The target is a bacterial metal-sensitive transcriptional regulator.

Target sequence: MDESKKRILDRLNRIEGQVRGIRGMVEQERGCYDIVKQVAAVNGALRSLGLLVLEHHLSDCVSDTLEGRMQSEELKQRLMDLFGRLSS

Starting minibinder sequence: MSKKALKKLIKELKNMRKQARKALKLIDKRIKKGKLSGMEAFAEEIKAGGVLDSLPGVADKIGTLPNAEAAQQYVKLLDQILTMAINKLEKAQ

Here is the predicted structure of the unmutated complex.
Amino acid sequence: MDESKKRILDRLNRIEGQVRGIRGMVEQERGCYDIVKQVAAVNGALRSLGLLVLEHHLSDCVSDTLEGRMQSEELKQRLMDLFGRLSS
Amino acid sequence: MSKKALKKLIKELKNMRKQARKALKLIDKRIKKGKLSGMEAFAEEIKAGGVLDSLPGVADKIGTLPNAEAAQQYVKLLDQILTMAINKLEKAQ
């Protein structure tokens, strides 16, 4: 199993644990705002996983900038575009 | 690119990340204190304070999110993206 795949699967295992934690909160009749806070945490973890999946693309953008194929201002725009896509 | 241009770019990205981290401190404080205002008013306060001047649109987006926890995860993702870019650029120095 390659190292990149293993890191993604390890992250998924942790996310599965977080979802099970939410199930436990529902079973314990925890307040709705507490449960929604944990849902937000899981959403954040999934978005961070998406970034890990796209790590190679980000590396390519940085390499293009270092080699002069992309300007510094365009790199900043690409980072913000990636952020927009992953956070939508 | 030149060593001077690379150093300038790293400094600019670090400033953007510093701004994201300042916003995270404000969001963390709101989470711990409980809400006193709506998310739109909170985002306008952040924007007026100049905390996110190098990150256009971020304060506006925060104001559309349902709660401070969602805003925290939103800004944490930005911190992660900037950190990955900074680390890759620093390895080229």
């Amino acid at each position: 199993m390659d190292e990149s795949k293993k890191r993604i699967l390890d992250r998924l295992n942790r996310i599965e644990g977080q979802v099970r934690g939410i199930r436990g909160m529902v079973e314990q009749e925890r307040g709705c705002y507490d449960i929604v806070k944990q849902v937000a945490a899981v959403n954040g973890a999934l978005r961070s996983l998406g970034l890990l999946v796209l790590e190679h693309h980000l590396s390519d953008c940085v390499s293009d900038t270092l080699e002069g194929r992309m300007q510094s201002e365009e790199l900043k725009q690409r980072l913000m575009d990636l952020f927009g896509r992953l956070s939508s | 690119m030149s060593k001077k241009a690379l150093k300038k770019l790293i400094k600019e990205l670090k400033n953007m990340r510093k701004q994201a981290r300042k916003a995270l401190k404000l969001i963390d404080k709101r989470i711990k204190k409980g809400k006193l205002s709506g998310m739109e008013a909170f985002a306008e306060e952040i924007k007026a304070g100049g905390v996110l001047d190098s990150l256009p649109g971020v304060a506006d987006k925060i104001g559309t999110l349902p709660n401070a926890e969602a805003a925290q995860q939103y800004v944490k993702l930005l911190d992660q993206i900037l950190t990955m870019a900074i680390n890759k650029l620093e390895k080229a120095q």

All structures and binding effects described here are computed, and it would take experiments to confirm them.

## Candidate 1: L78→A

What happens when L78→A shortens a leucine in the binder's fourth helix?

Prediction: The candidate ranks worse, so the starting design remains the current lead. Binder L78 rests against target M80 and F83, whereas alanine reaches only F83. Other contacts rearrange, with binder L55 and L82 meeting F83 as binder L77 leaves it. The smaller side chain probably leaves this hydrophobic patch underfilled.

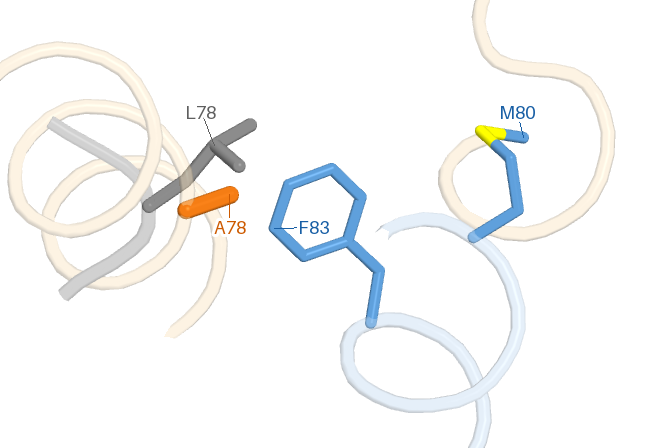
Binder L78→A beside target M80 and F83, with the old side chain gray, the new one orange and target residues blue. Here and below, any dashes link polar atoms that lie close in one sampled model; the text follows the consensus of the predictions, so the two can differ.

## Candidate 2: E69→K and L78→F

How does the binder fare with a charge reversal, E69→K, and an aromatic ring, L78→F, both in helix 4?

Prediction: The pair is predicted to weaken binding greatly. Phenylalanine still touches target M80 and F83, but binder L77 loses target S87 and binder I81 loses target L79. Lysine gives up the glutamate's faint contact with target K37. The ring may displace its neighbors, though either mutation could be responsible.

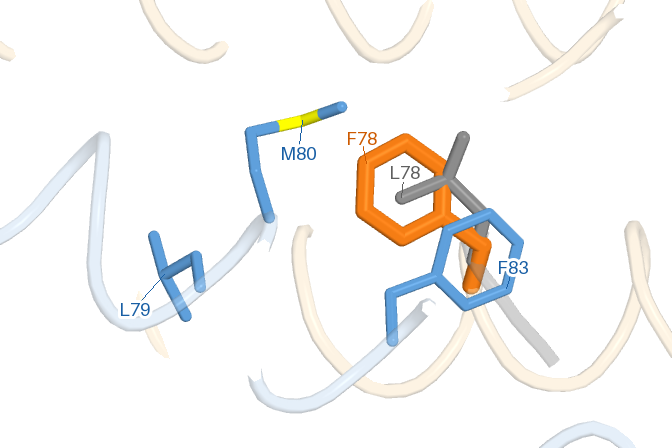
Binder L78→F with target L79, M80 and F83.

## Candidate 3: L6→A and A92→I

Suppose L6→A removes bulk from binder helix 1 while A92→I adds it to helix 4. What follows?

Prediction: This is a large predicted loss. Both original residues lie against target L66. Isoleucine keeps that contact, but alanine at position 6 only grazes it. Binder L13 and I81 also lose target L79, and binder M84 loses target L58, suggesting that the two helices sit less snugly on the target.

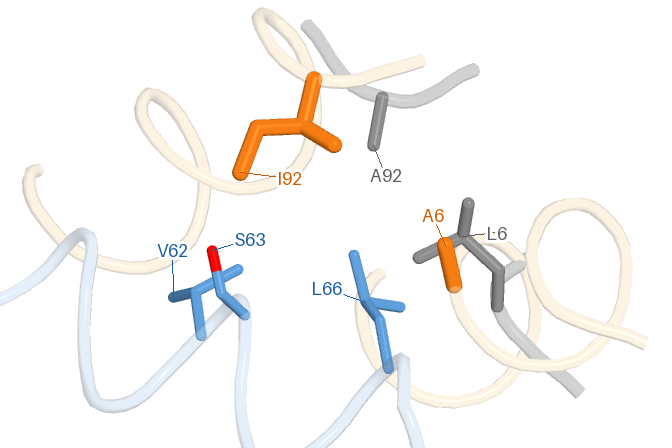
Binder L6→A and A92→I with target V62, S63 and L66.

## Candidate 4: A70→L and Y74→V

What if one side chain grows and another shrinks a turn apart in binder helix 4, through A70→L and Y74→V?

Prediction: The candidate ranks better and becomes the current lead, carrying both mutations forward. Binder A70 has no stable partner, but leucine reaches target A40 and N43. Valine keeps the tyrosine's contacts with target F83 and S87 and adds R47. Elsewhere, binder L36 meets target Y33, and binder K61 hydrogen-bonds to the backbone of target S87. The broader interface plausibly explains the gain, which cannot be assigned to either mutation alone.

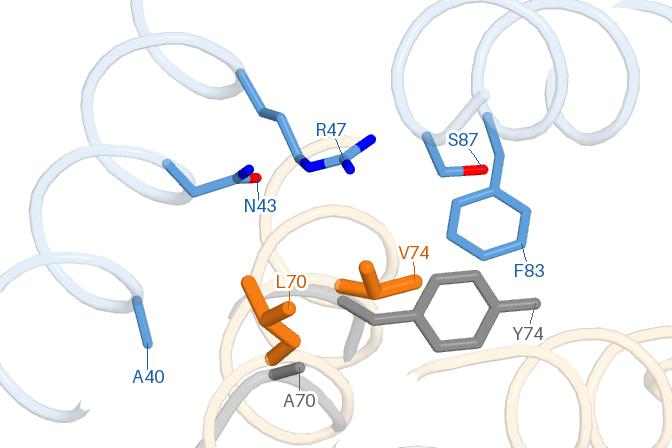
Binder A70→L and Y74→V with target A40, N43, R47, F83 and S87.

## Candidate 5: K88→D

Does reversing a charge near the end of binder helix 4, with K88→D, matter?

Prediction: The ranking is about the same, and the current lead keeps K88. Lysine lies along target L58, S59 and V62 and hydrogen-bonds to S59. The shorter aspartate preserves that bond and the V62 contact, which may matter more here than the sign of the charge.

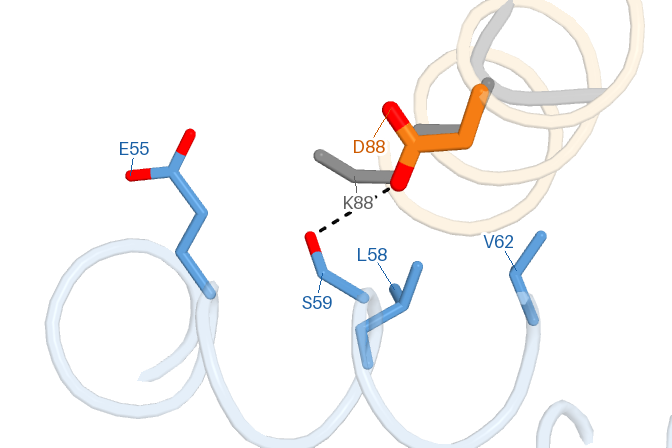
Binder K88→D with target E55, L58, S59 and V62.

## Candidate 6: L9→G and L77→F

What comes of replacing two binder leucines, with L9→G in helix 1 and L77→F in helix 4?

Prediction: The result ranks far worse. In the current lead, L9 touches target S72, and L77 nestles among target R47, L51, F83, L86 and S87. The mutated binder cannot be placed reliably, so its contacts are unknown. Glycine can destabilize a helix and phenylalanine could crowd an enclosed site, but both explanations are conjecture.

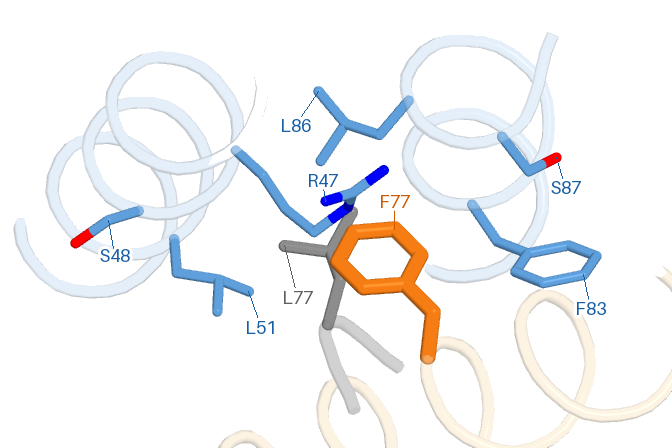
Binder L77→F with target R47, S48, L51, F83, L86 and S87.

## Candidate 7: L70→K

How does a positive charge early in binder helix 4, from L70→K, affect the design?

Prediction: The mutation is predicted to weaken binding and is not kept. The leucine's contacts with target A40 and N43 disappear, and lysine sits near the positively charged target R47, where repulsion is likely. Binder L36 and E69 also lose their contacts with target Y33.

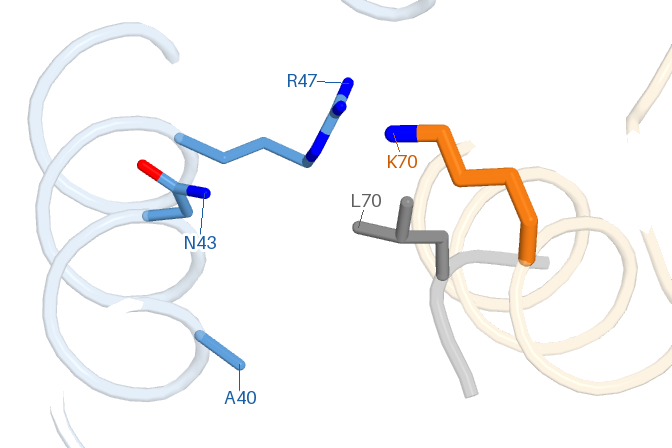
Binder L70→K with target A40, N43 and R47.

## Candidate 8: L36→T

What does L36→T do by putting a smaller, polar residue in a binder loop?

Prediction: Modelled binding is essentially unchanged, and the current lead stands. Leucine touches target Y33, while threonine finds no lasting partner. The hydrogen bond from binder E69 to Y33 goes too, so these contacts seem to contribute little.

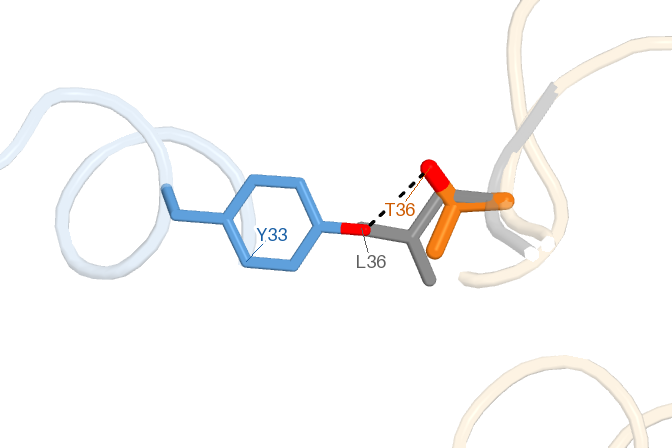
Binder L36→T with target Y33.

## Candidate 9: E69→Y and L77→W

Where do two aromatic substitutions in binder helix 4, E69→Y and L77→W, leave the design?

Prediction: They bring a large predicted loss. Tryptophan retains target L86 and S87 but loses the leucine's contacts with R47, L51 and F83. Tyrosine keeps neither the glutamate's hydrogen bond to target Y33 nor its contact with K37. Tryptophan may be too bulky for the site, although its effect is not tested alone.

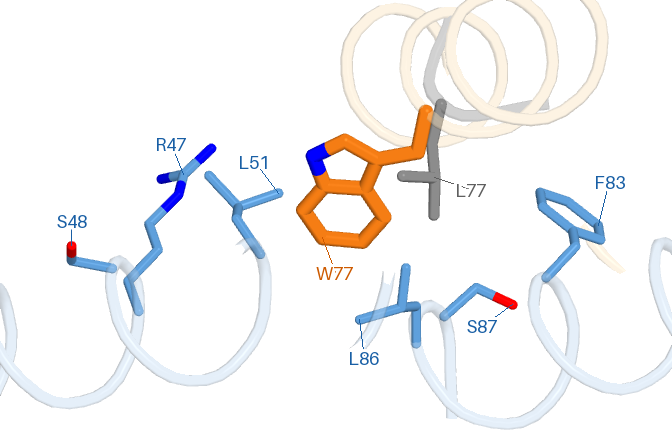
Binder L77→W with target R47, S48, L51, F83, L86 and S87.

## Candidate 10: L36→M

Does a flexible hydrophobic side chain in the binder loop, from L36→M, change the ranking?

Prediction: The candidate ranks about level with the current lead and is not adopted. Methionine leans on target Y33 as leucine does, while binder E69 loses its hydrogen bond there. With threonine giving a similar outcome, position 36 appears tolerant.

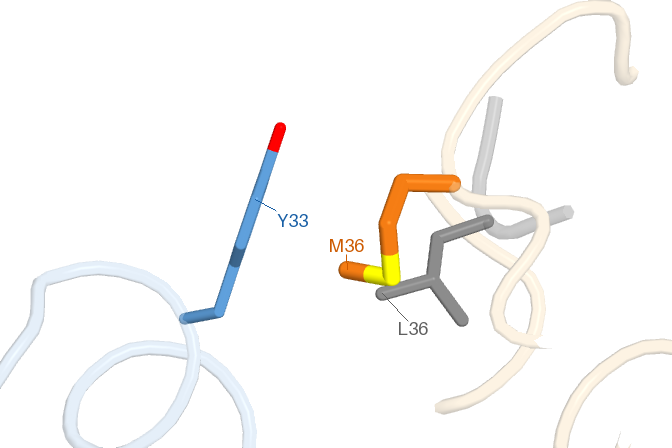
Binder L36→M with target Y33.

## Candidate 11: L6→F and L70→F

What should we expect from L6→F in binder helix 1 together with L70→F in helix 4?

Prediction: Binding is predicted to weaken sharply. Binder F6 still touches target L66, but F70 loses the leucine's hold on target A40 and N43. Binder M1 and L13 lose target T65 and L79, respectively, while binder K61 and I81 gain contacts. The rings may shift the binder's seating, but their separate effects are unknown.

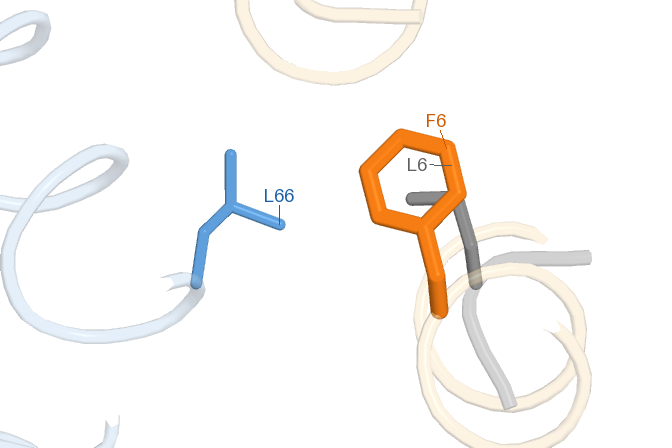
Binder L6→F with target L66.

## Candidate 12: L78→I

The mutation L78→I keeps the size of this binder helix 4 residue and moves its branch point. What is the effect?

Prediction: The candidate ranks far worse. Isoleucine keeps target F83 but trades M80 for L86. Binder L13 also loses target K76, and binder M1 loses target T65. Branching next to the backbone may alter the packing and suits a helix less well, though the contacts do not fully explain so large a loss.

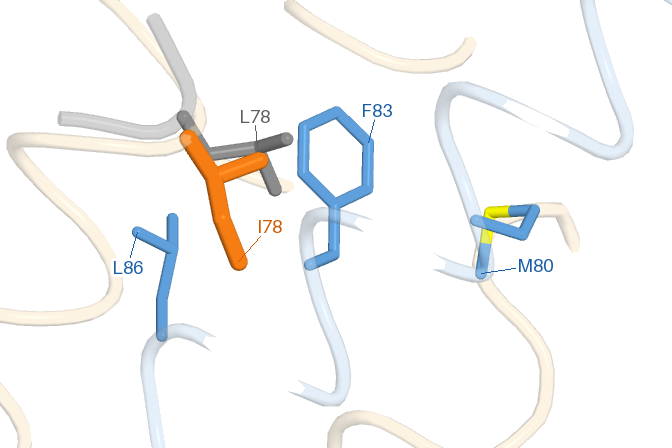
Binder L78→I with target M80, F83 and L86.

## Candidate 13: L70→E

How does a negative charge early in binder helix 4, from L70→E, affect the design?

Prediction: The mutation is predicted to strengthen binding, and E70 joins V74 in the current lead. Glutamate keeps the leucine's contacts with target A40 and N43, adding a hydrogen bond to N43 and a salt bridge with R47. Binder E69 loses its hydrogen bond to target Y33. Since lysine at position 70 ranks worse, charge complementarity with R47 is a likely reason for the gain.

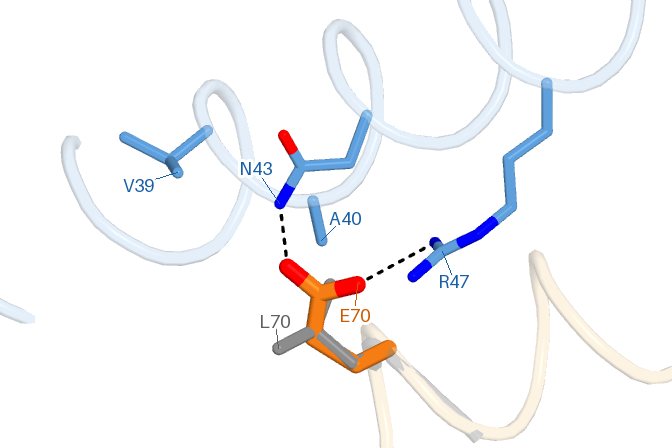
Binder L70→E with target V39, A40, N43 and R47.

## Candidate 14: L78→K

What if L78→K places a long, charged side chain midway along binder helix 4?

Prediction: The predicted loss is large. Lysine touches target F83 and hydrogen-bonds to its backbone and to S87, but lacks the leucine's contact with M80. Binder V74 loses F83, and binder L13 and M16 lose target K76. The new bonds probably cannot repay the cost of putting a charge in a hydrophobic patch.

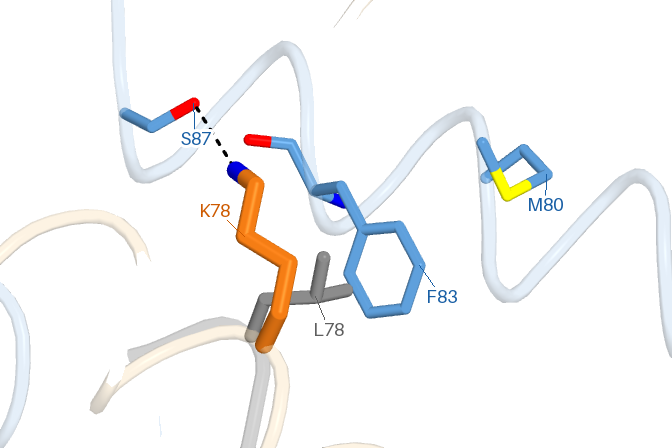
Binder L78→K with target M80, F83 and S87.

## Candidate 15: L9→E and L78→H

How do two polar replacements fare, L9→E in binder helix 1 and L78→H in helix 4?

Prediction: Together they rank far worse. Binder L9 normally meets target S72, and L78 meets target M80 and F83. No trustworthy arrangement of the new complex emerges, so contacts cannot explain the result. It agrees with the other losses at position 78, though L9→E may contribute.

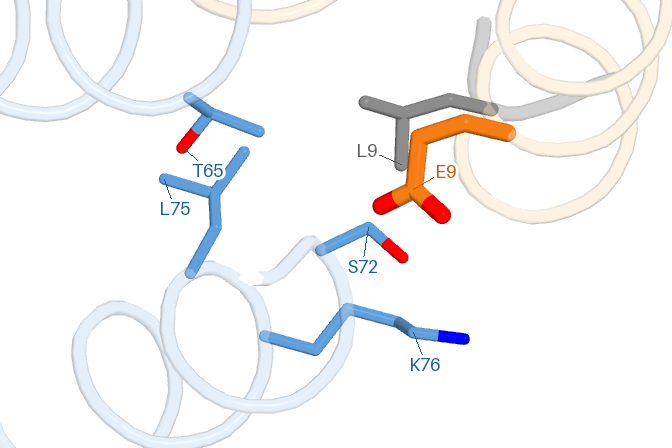
Binder L9→E with target T65, S72, L75 and K76.

## Candidate 16: E69→R and L78→D

What results from changing the charges along binder helix 4 with E69→R and L78→D?

Prediction: The pair is predicted to weaken binding greatly, leaving the current lead in place. Arginine loses the glutamate's contact with target K37, and aspartate keeps target F83 but not M80. Binder K61 also parts from target S87. A carboxylate probably suits the hydrophobic patch poorly, and K37 may repel arginine, but the effects cannot be separated.

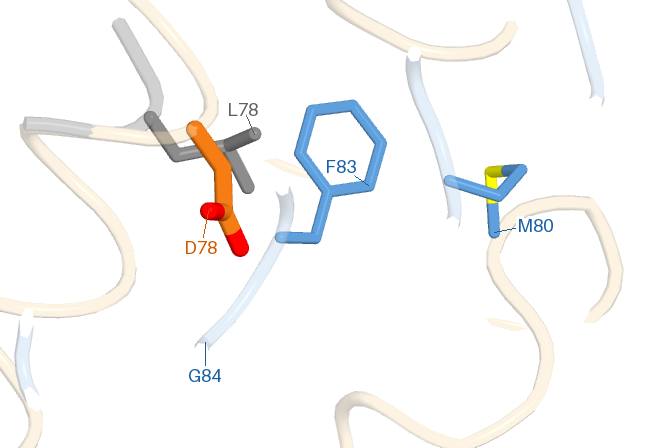
Binder L78→D with target M80, F83 and G84.

## What the predictions favor

The best design overall is candidate 13, which ranks better than the start and differs from it by A70→E and Y74→V.

Final sequence: MSKKALKKLIKELKNMRKQARKALKLIDKRIKKGKLSGMEAFAEEIKAGGVLDSLPGVADKIGTLPNAEEAQQVVKLLDQILTMAINKLEKAQ

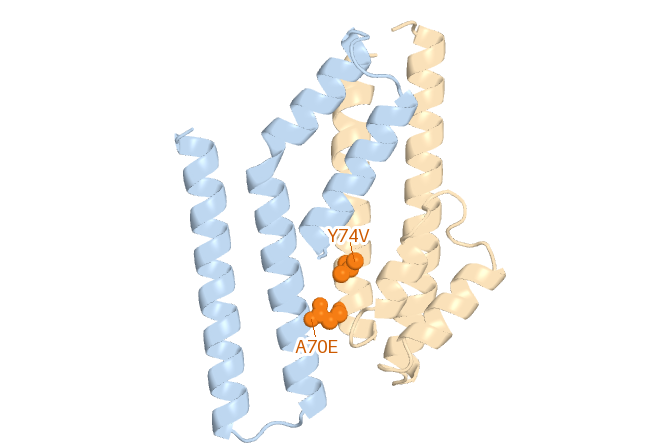
The final complex, with the target pale blue, the binder pale orange and the side chains from A70→E and Y74→V as orange spheres.

The predictions favor an aliphatic face on binder helix 4, where L77, L78, I81 and M84 cover a surface that includes target L51, L58, L79, M80, F83 and L86. Leucine is preferred at binder position 78: alanine, isoleucine and lysine each rank worse alone, and each loses target M80. Leucines at binder positions 6, 9 and 77 also look worth keeping, though that evidence comes from paired mutations. The case for I81 and M84 rests on modelled contacts only.

At binder position 70, the favored residue is glutamate, which can pair with target R47 and hydrogen-bond to N43. Valine fits at binder position 74, although its own contribution is unknown. Binder positions 36 and 88 tolerate the substitutions tried.

The predictions argue against a positive charge facing target R47 and against shortening, rebranching or charging binder L78. More tentatively, they also discourage replacing the binder's interface leucines with aromatic rings.